Interviewer: The target is a peptidase from Actinomycetes, or possibly one domain of it: MLLADERARFNRRVINRIVRPLSGRVAMWSLIEHLGRRSGTVYRTPVTMFRVADGVAILLPYGEDRDWVRNLFAARGGRAVMNGETFEVTDPRIVPTAEVVPRLGRPWRAVVGRLRTPSALVLRRTD

The starting design is a 64-residue minibinder: SLEYLEFIRKEVIAAREDLIELIKSGAPIEEIEEDAEALANLIMYYIAHYEAYKNGFDPGAPQE

The predicted pose of the binder on its target:
């Protein structure tokens, strides 16, 4: 894991590379904050996140069997950090990526089909 | 993972070849623009994953 200061500098570099060509609508390196279901520690996990109508969609290229996913389900949500904005998200649902694709901006609809990500995690924004 | 990074790298190469063939075919400029934009986004996705891999980033995160 990156140290907090190094993680902040790393995130700035990644956001600048992604935001310039995409007009800032999608942050490739967004963070999902999740409460450890056993430790009570707040973790921040870099993810590929897209804004959708009433929340966010997170690609799961490594599948859904991950601790950060289980933590989100156990707490019924967490917080998203996207484009410098932090907001609460709730009601996690695993859906086929095909349900998300129509909700994406045009360039990303074509891209997502190449990413071998059969499932996505959808959460609703509450604030 | 290195395996996923290699997969994405190959997809970038394939998408580049698709764009070249689209241009050779004389496709409408609007179609070429859309395909070029998709390729650019795929390259940025690859770069982001490459940077994460090089810096030891793990989407799996430590276990609870």
């Amino acid at each position: 894991m990156l140290l907090a200061d190094e993680r902040a500098r790393f995130n700035r570099r990644v956001i600048n590379r992604i935001v310039r060509p995409l007009s800032g609508r999608v942050a490739m390196w967004s963070l999902i904050e999740h409460l450890g279901r056993r430790s009570g520690t707040v973790y921040r996990t870099p993810v590929t996140m897209f804004r959708v109508a009433d929340g966010v969609a997170i690609l799961l290229p490594y599948g859904e069997d991950r601790d950060w996913v289980r933590n989100l389900f156990a707490a019924r949500g967490g917080r998203a950090v996207m484009n410098g904005e932090t907001f609460e998200v709730t009601d996690p649902r695993i859906v086929p990526t095909a349900e998300v694709v129509p909700r994406l901006g045009r360039p990303w609809r074509a891209v997502v089909g190449r990413l071998r990500t059969p499932s996505a995690l959808v959460l609703r924004r509450t604030d | 993972s290195l395996e996923y990074l290699e997969f994405i790298r190959k997809e970038v190469i394939a998408a580049r070849e698709d764009l070249i063939e689209l241009i050779k075919s004389g496709a409408p400029i609007e179609e070429i623009e859309e395909d070029a934009e998709a390729l650019a986004n795929l390259i940025m996705y690859y770069i982001a994953h490459y940077e994460a891999y090089k810096n030891g980033f793990d989407p799996g995160a430590p276990q609870e």

Where does it sit?

Designer: Its two helices lie against a surface that includes the target's W29, P107, W108 and R114 to R116, while its tail reaches the loop around R38. All structures and binding effects here are predictions and may be mistaken.

Interviewer: With that as the baseline, what does L42E do?

Designer: L42, in the binder's second helix, lightly brushes the target's V111, R114 and L115. With glutamate, predicted binding is sharply reduced, and the complex has no reliable arrangement. A charge is probably costly beside valine and leucine, even with an arginine nearby.

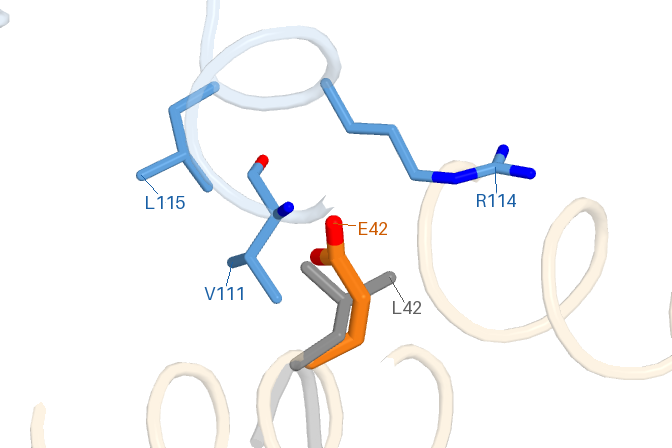
L42E overlaid on the baseline pose near target V111, R114 and L115, with the old side chain gray, the new one orange and target residues blue. These views use one predicted model apiece and draw its polar contacts as dashes; only those that persist from model to model count as bonds in the text.

Interviewer: What about Y4I, in the first helix?

Designer: Y4 rests against the target's P61 and L115 and hydrogen-bonds to the L115 backbone. This edit greatly reduces predicted binding, leaving the binder's placement uncertain. Isoleucine is hydrophobic too, but may lack the necessary reach and flat face.

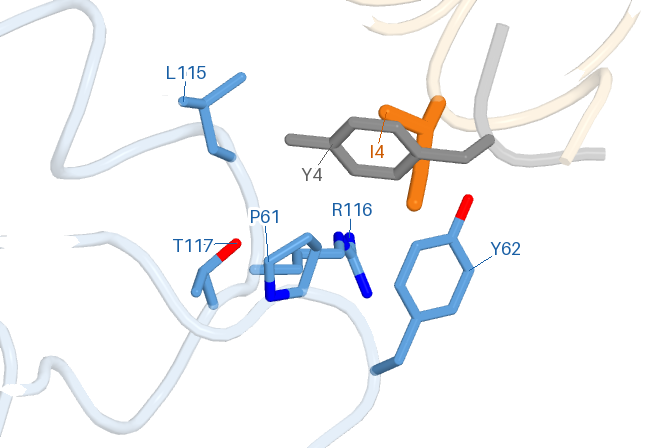
Y4I near target P61, Y62 and L115.

Interviewer: And Y4W together with M44K?

Designer: Besides that tyrosine, this replaces a second-helix methionine lying against the target's I18. Predicted binding is much reduced, with no dependable pose. Tryptophan could be too bulky, or lysine could dislike its hydrophobic surroundings, but the pair can't separate those explanations.

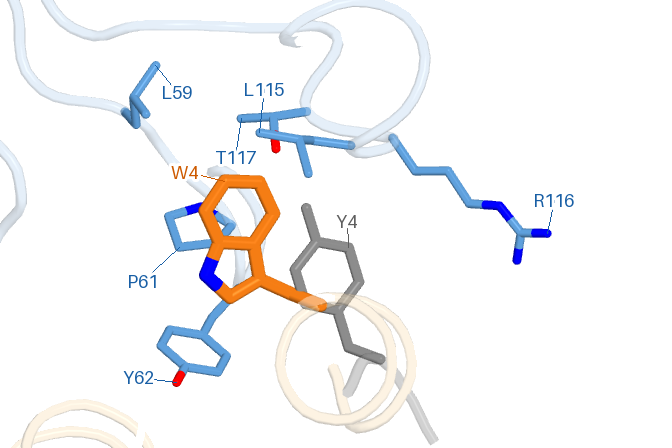
Y4W near target P61, Y62 and L115.

Interviewer: How does A15Q fare?

Designer: A15 sits on the first helix against the target's R114. The design's predicted binding is heavily reduced, and its docking becomes unclear. Alanine likely lets the helix approach that arginine closely, leaving little room for glutamine.

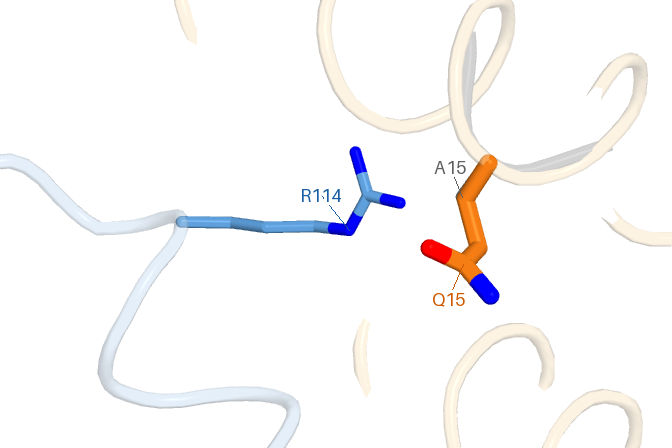
A15Q overlaid on the baseline pose beside target R114.

Interviewer: What happens next door with A14S?

Designer: A14 only grazes the target's R114. Serine improves predicted binding, so this design becomes the baseline. It still just grazes R114, while binder Y4 loses its packing with target L115 and binder Y45 loses target M28. Those contacts don't explain the gain.

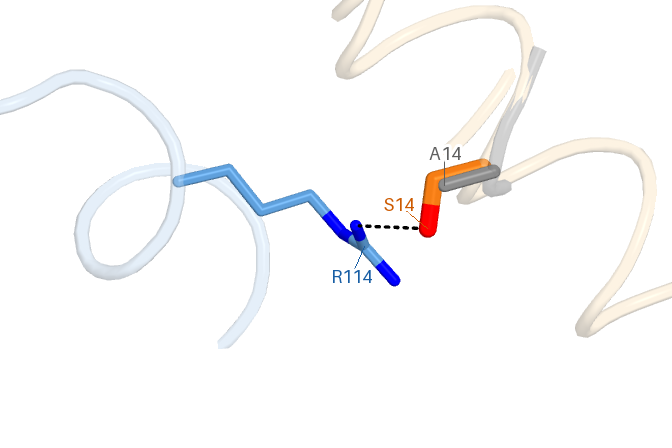
A14S beside target R114.

Interviewer: What comes of A38E with E51L?

Designer: Both are on the second helix, where A38 meets the target's P107 and E51 faintly touches its F10. Predicted binding is reduced by a wide margin, and no clear pose emerges. One edit adds charge at a close contact and the other removes a charge, so either might be responsible.

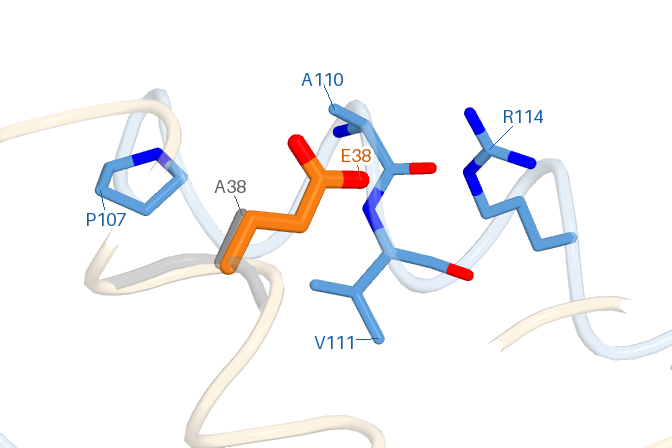
A38E overlaid on the baseline pose near target P107, A110 and V111.

Interviewer: How about S1K with E3Q?

Designer: At the binder's N-terminus, S1 makes a backbone hydrogen bond with target Y62, and E3 forms a salt bridge with target R116. Together the edits reduce predicted binding and leave the placement in doubt. Both make the binder more positive near an arginine, a plausible cause, though neither is tested separately.

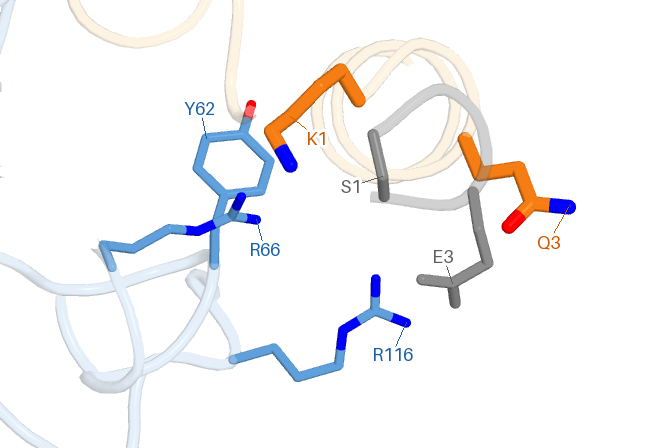
S1K and E3Q near target Y62, R66 and R116.

Interviewer: What does A38E do alone?

Designer: It replaces the alanine against target P107 while keeping binder E51. Predicted binding is again greatly reduced, without a trustworthy pose. A38E is therefore enough to do the damage, probably by forcing a long, charged side chain into a tight nonpolar spot. The effect of E51L remains unknown.

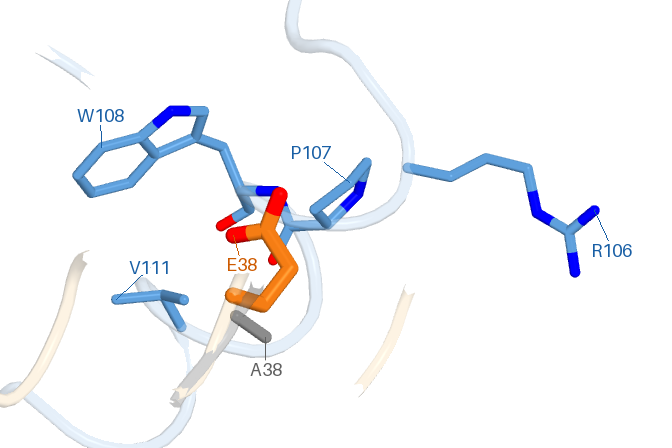
A38E overlaid on the baseline pose near target P107, W108 and V111.

Interviewer: And M44L?

Designer: In this baseline, M44 skims the target's L22 and V26. Predicted binding is improved, and leucine joins S14 in the baseline. L44 nestles against L22 as the binder repositions. Binder Y45 regains target M28, binder F57 meets target W29, and binder D58 forms a salt bridge with target R66. The gain may owe more to this reseating than to leucine's own contact.

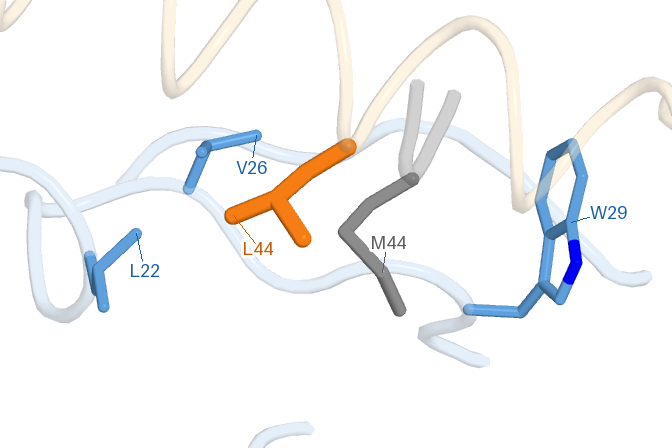
M44L near target L22, V26 and W29.

Interviewer: What is the effect of H49E?

Designer: H49, on the second helix, leans against the target's W29. Replacing it leaves predicted binding strongly reduced. E49 hydrogen-bonds to target Y62, and binder A38 and E64 gain contacts. However, binder F57 and P59 both leave W29, and G60 loses its backbone hydrogen bond with target P46. The new bonds apparently can't repay uncovering the tryptophan.

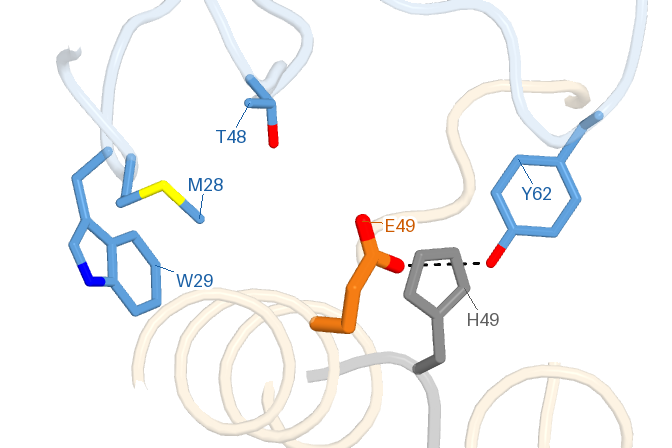
H49E near target M28, W29 and Y62.

Interviewer: What about reversing a charge with E11R?

Designer: E11, on the first helix, lies along the target's R114 and forms a salt bridge with it. The reversal brings a large reduction in predicted binding, and the binder finds no convincing position. Attraction has presumably become repulsion between arginines.

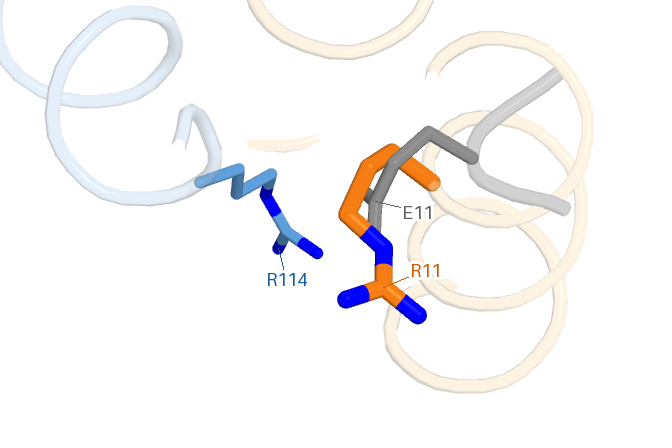
E11R beside target R114.

Interviewer: And F7Q, a turn away?

Designer: The F7 ring presses against the target's L115 and R116. Predicted binding is steeply reduced. Q7 hydrogen-bonds to the L115 backbone, but binder Y4 loses its own bond there, and binder E3 and E11 lose their salt bridges. New contacts from binder N41 and F57 don't compensate. The ring probably holds this helix in position for its neighbors.

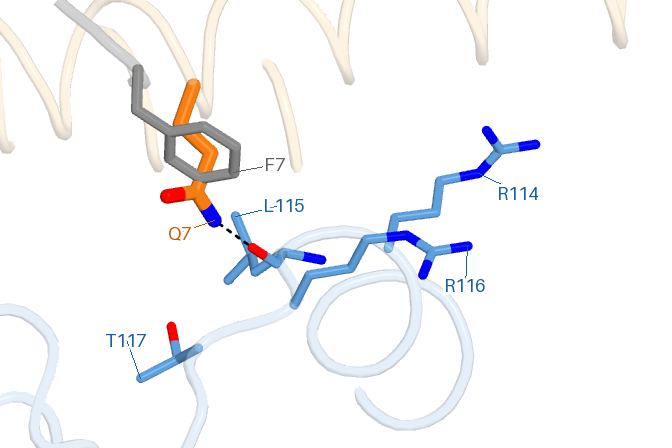
F7Q near target R114, L115 and R116.

Interviewer: What does E33Q do?

Designer: E33, on the second helix, has no lasting contact with the target. Even so, predicted binding is greatly reduced and the pose becomes uncertain. The contacts offer no explanation, although longer-range attraction to the target's R17 and R20 is a possibility.

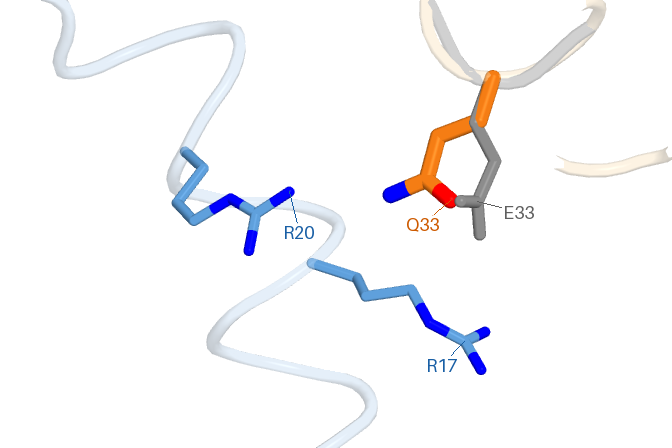
E33Q overlaid on the baseline pose near target R17 and R20.

Interviewer: How do F7M and A15G fare together?

Designer: They replace the ring against target L115 and R116 and the alanine against R114. For this design, predicted binding is severely reduced, with no well-defined complex. Methionine lacks a flat aromatic face, and glycine can loosen a helix. Either or both could matter.

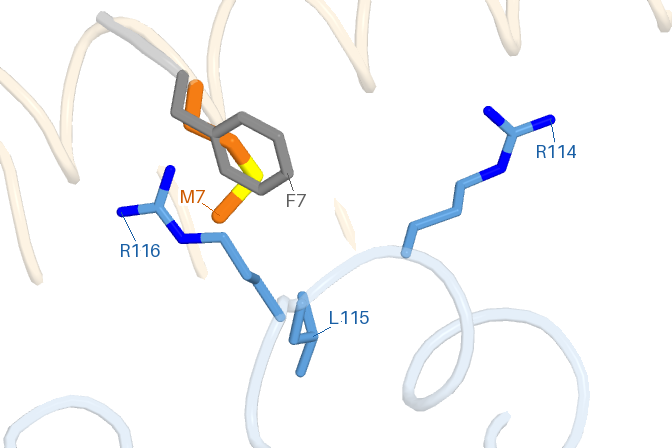
F7M overlaid on the baseline pose near target R114, L115 and R116.

Interviewer: What about P59T, in the tail?

Designer: P59 currently rests on the target's W29. Threonine reduces predicted binding substantially, and the binder's position is unresolved. Proline both offers a nonpolar ring and restricts the backbone, so the tail may lose shape as well as contact.

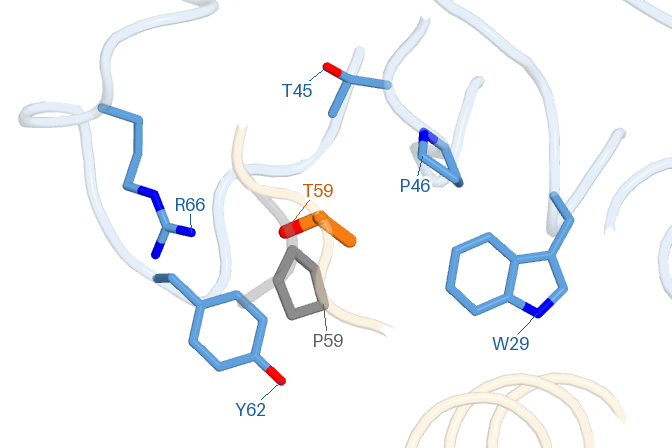
P59T near target W29, P46 and Y62.

Interviewer: And F7M paired with A48V?

Designer: Along with F7 and its contacts to target L115 and R116, this changes a second-helix alanine fitted against target M28 and W29. Predicted binding is far reduced, with no credible docking. Branched valine might crowd that spot, but F7M appears in both of these pairs and could account for both results.

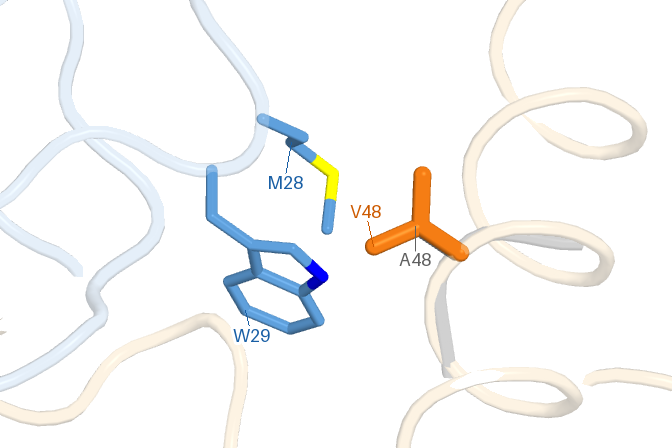
A48V overlaid on the baseline pose beside target M28 and W29.

Interviewer: What happens with N41G and A52Q?

Designer: On the second helix, N41 touches and hydrogen-bonds to target W108, while A52 just reaches target W29. The pair improves predicted binding, and both edits enter the baseline. G41 lightly brushes target M28, W108 and V111, and Q52 lies against target P46. Binder L42 now meets target L115, while binder E11 and E37 form salt bridges with target R116 and R106, respectively. In exchange, binder E3 loses its bridge, Y4 its hydrogen bond to L115, and I8 its L115 contact. Glycine may let the helix settle closer while glutamine extends its reach, but neither can be credited alone.

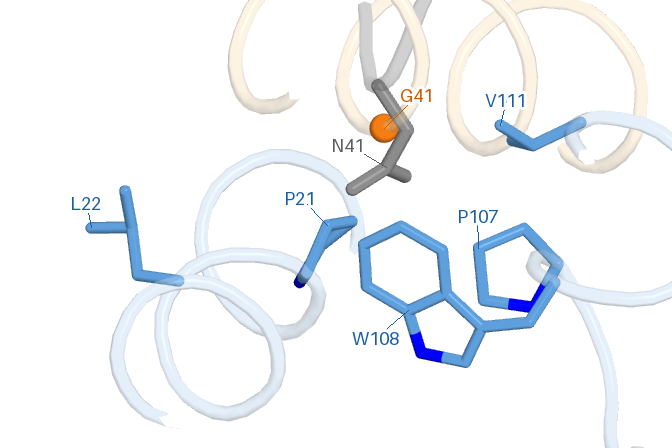
N41G near target P107, W108 and V111.

Interviewer: What if L44M restores the methionine?

Designer: L44 now has only glancing contact with target M28, W29 and W108. Predicted binding is essentially unchanged, so the baseline keeps leucine. Methionine fits more closely against those same residues, but closer contact needn't bring a benefit. Leucine's earlier advantage seems to depend on the surrounding pose.

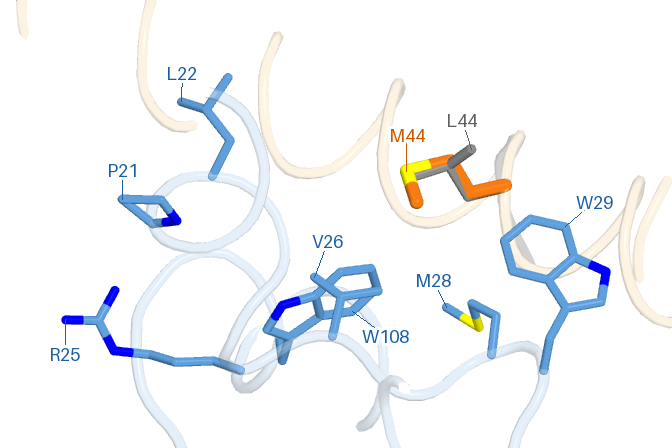
L44M near target M28, W29 and W108.

Interviewer: And P59E with G60D?

Designer: In this baseline's tail, P59 lies against target Y62 and G60 grazes target R66. Predicted binding is reduced. D60 gains a salt bridge with R66, but E59 holds no consistent contact. Binder Q63 gains a hydrogen bond to target T45, while binder E64 rearranges its hydrogen bonds and loses its bridge to target R38. Losing proline may again unsettle the tail, though G60D could contribute.

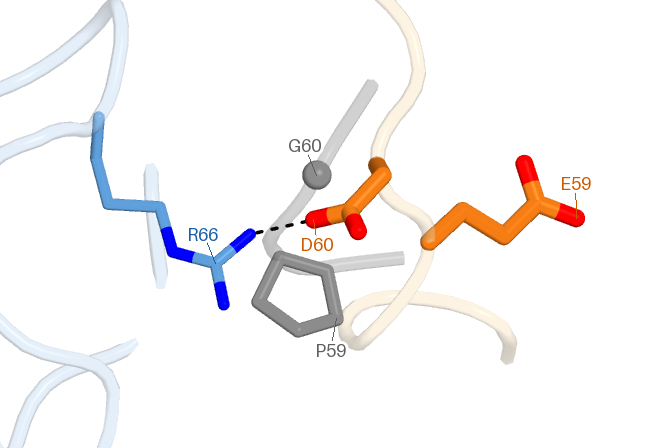
P59E and G60D near target R66, with the earlier binder overlaid on the new pose.

Interviewer: Which design is best overall?

Designer: The one carrying A14S, N41G, M44L and A52Q. Its predicted binding is greatly improved over the start, and its interface is modelled with confidence.

Its sequence is: SLEYLEFIRKEVISAREDLIELIKSGAPIEEIEEDAEALAGLILYYIAHYEQYKNGFDPGAPQE

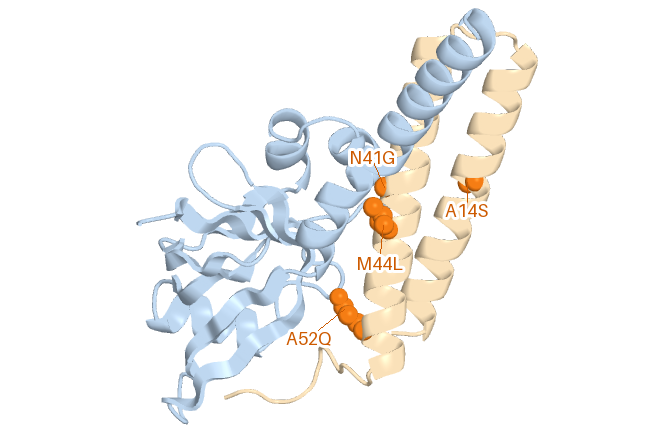
The whole final complex, with the target pale blue, the binder pale orange and side chains that differ from the start as orange spheres.

Interviewer: So what does this target want from a binder?

Designer: The predictions favor a close hydrophobic fit bordered by acidic residues. On the first helix, that means aromatic Y4 against target P61 and Y62, aromatic F7 against L115 and R116, and small A15 beside R114. Serine is favored at binder position 14, for unclear reasons. Binder E11, D18 and E37 pair with the target's R116, R114 and R106, respectively.

On the second helix, the predictions favor small A38, nonpolar L42, either leucine or methionine at 44, and G41 with Q52 as a pair. Binder Y45 covers target M28, T48, L59 and L115, though no edit tests it, and A48 sits against target W29. In the tail, binder F57 meets target T45 and P46, P59 meets Y62, and E64 holds the R38 loop.

They argue against glutamate at binder positions 38, 42 or 49, a positive charge at 11, a longer side chain at 15, and giving up the rings at 4, 7 or 59. Even removing a charge with no direct partner, as at E33, can be costly. A new hydrogen bond or salt bridge is not expected to help if it displaces the packing around it.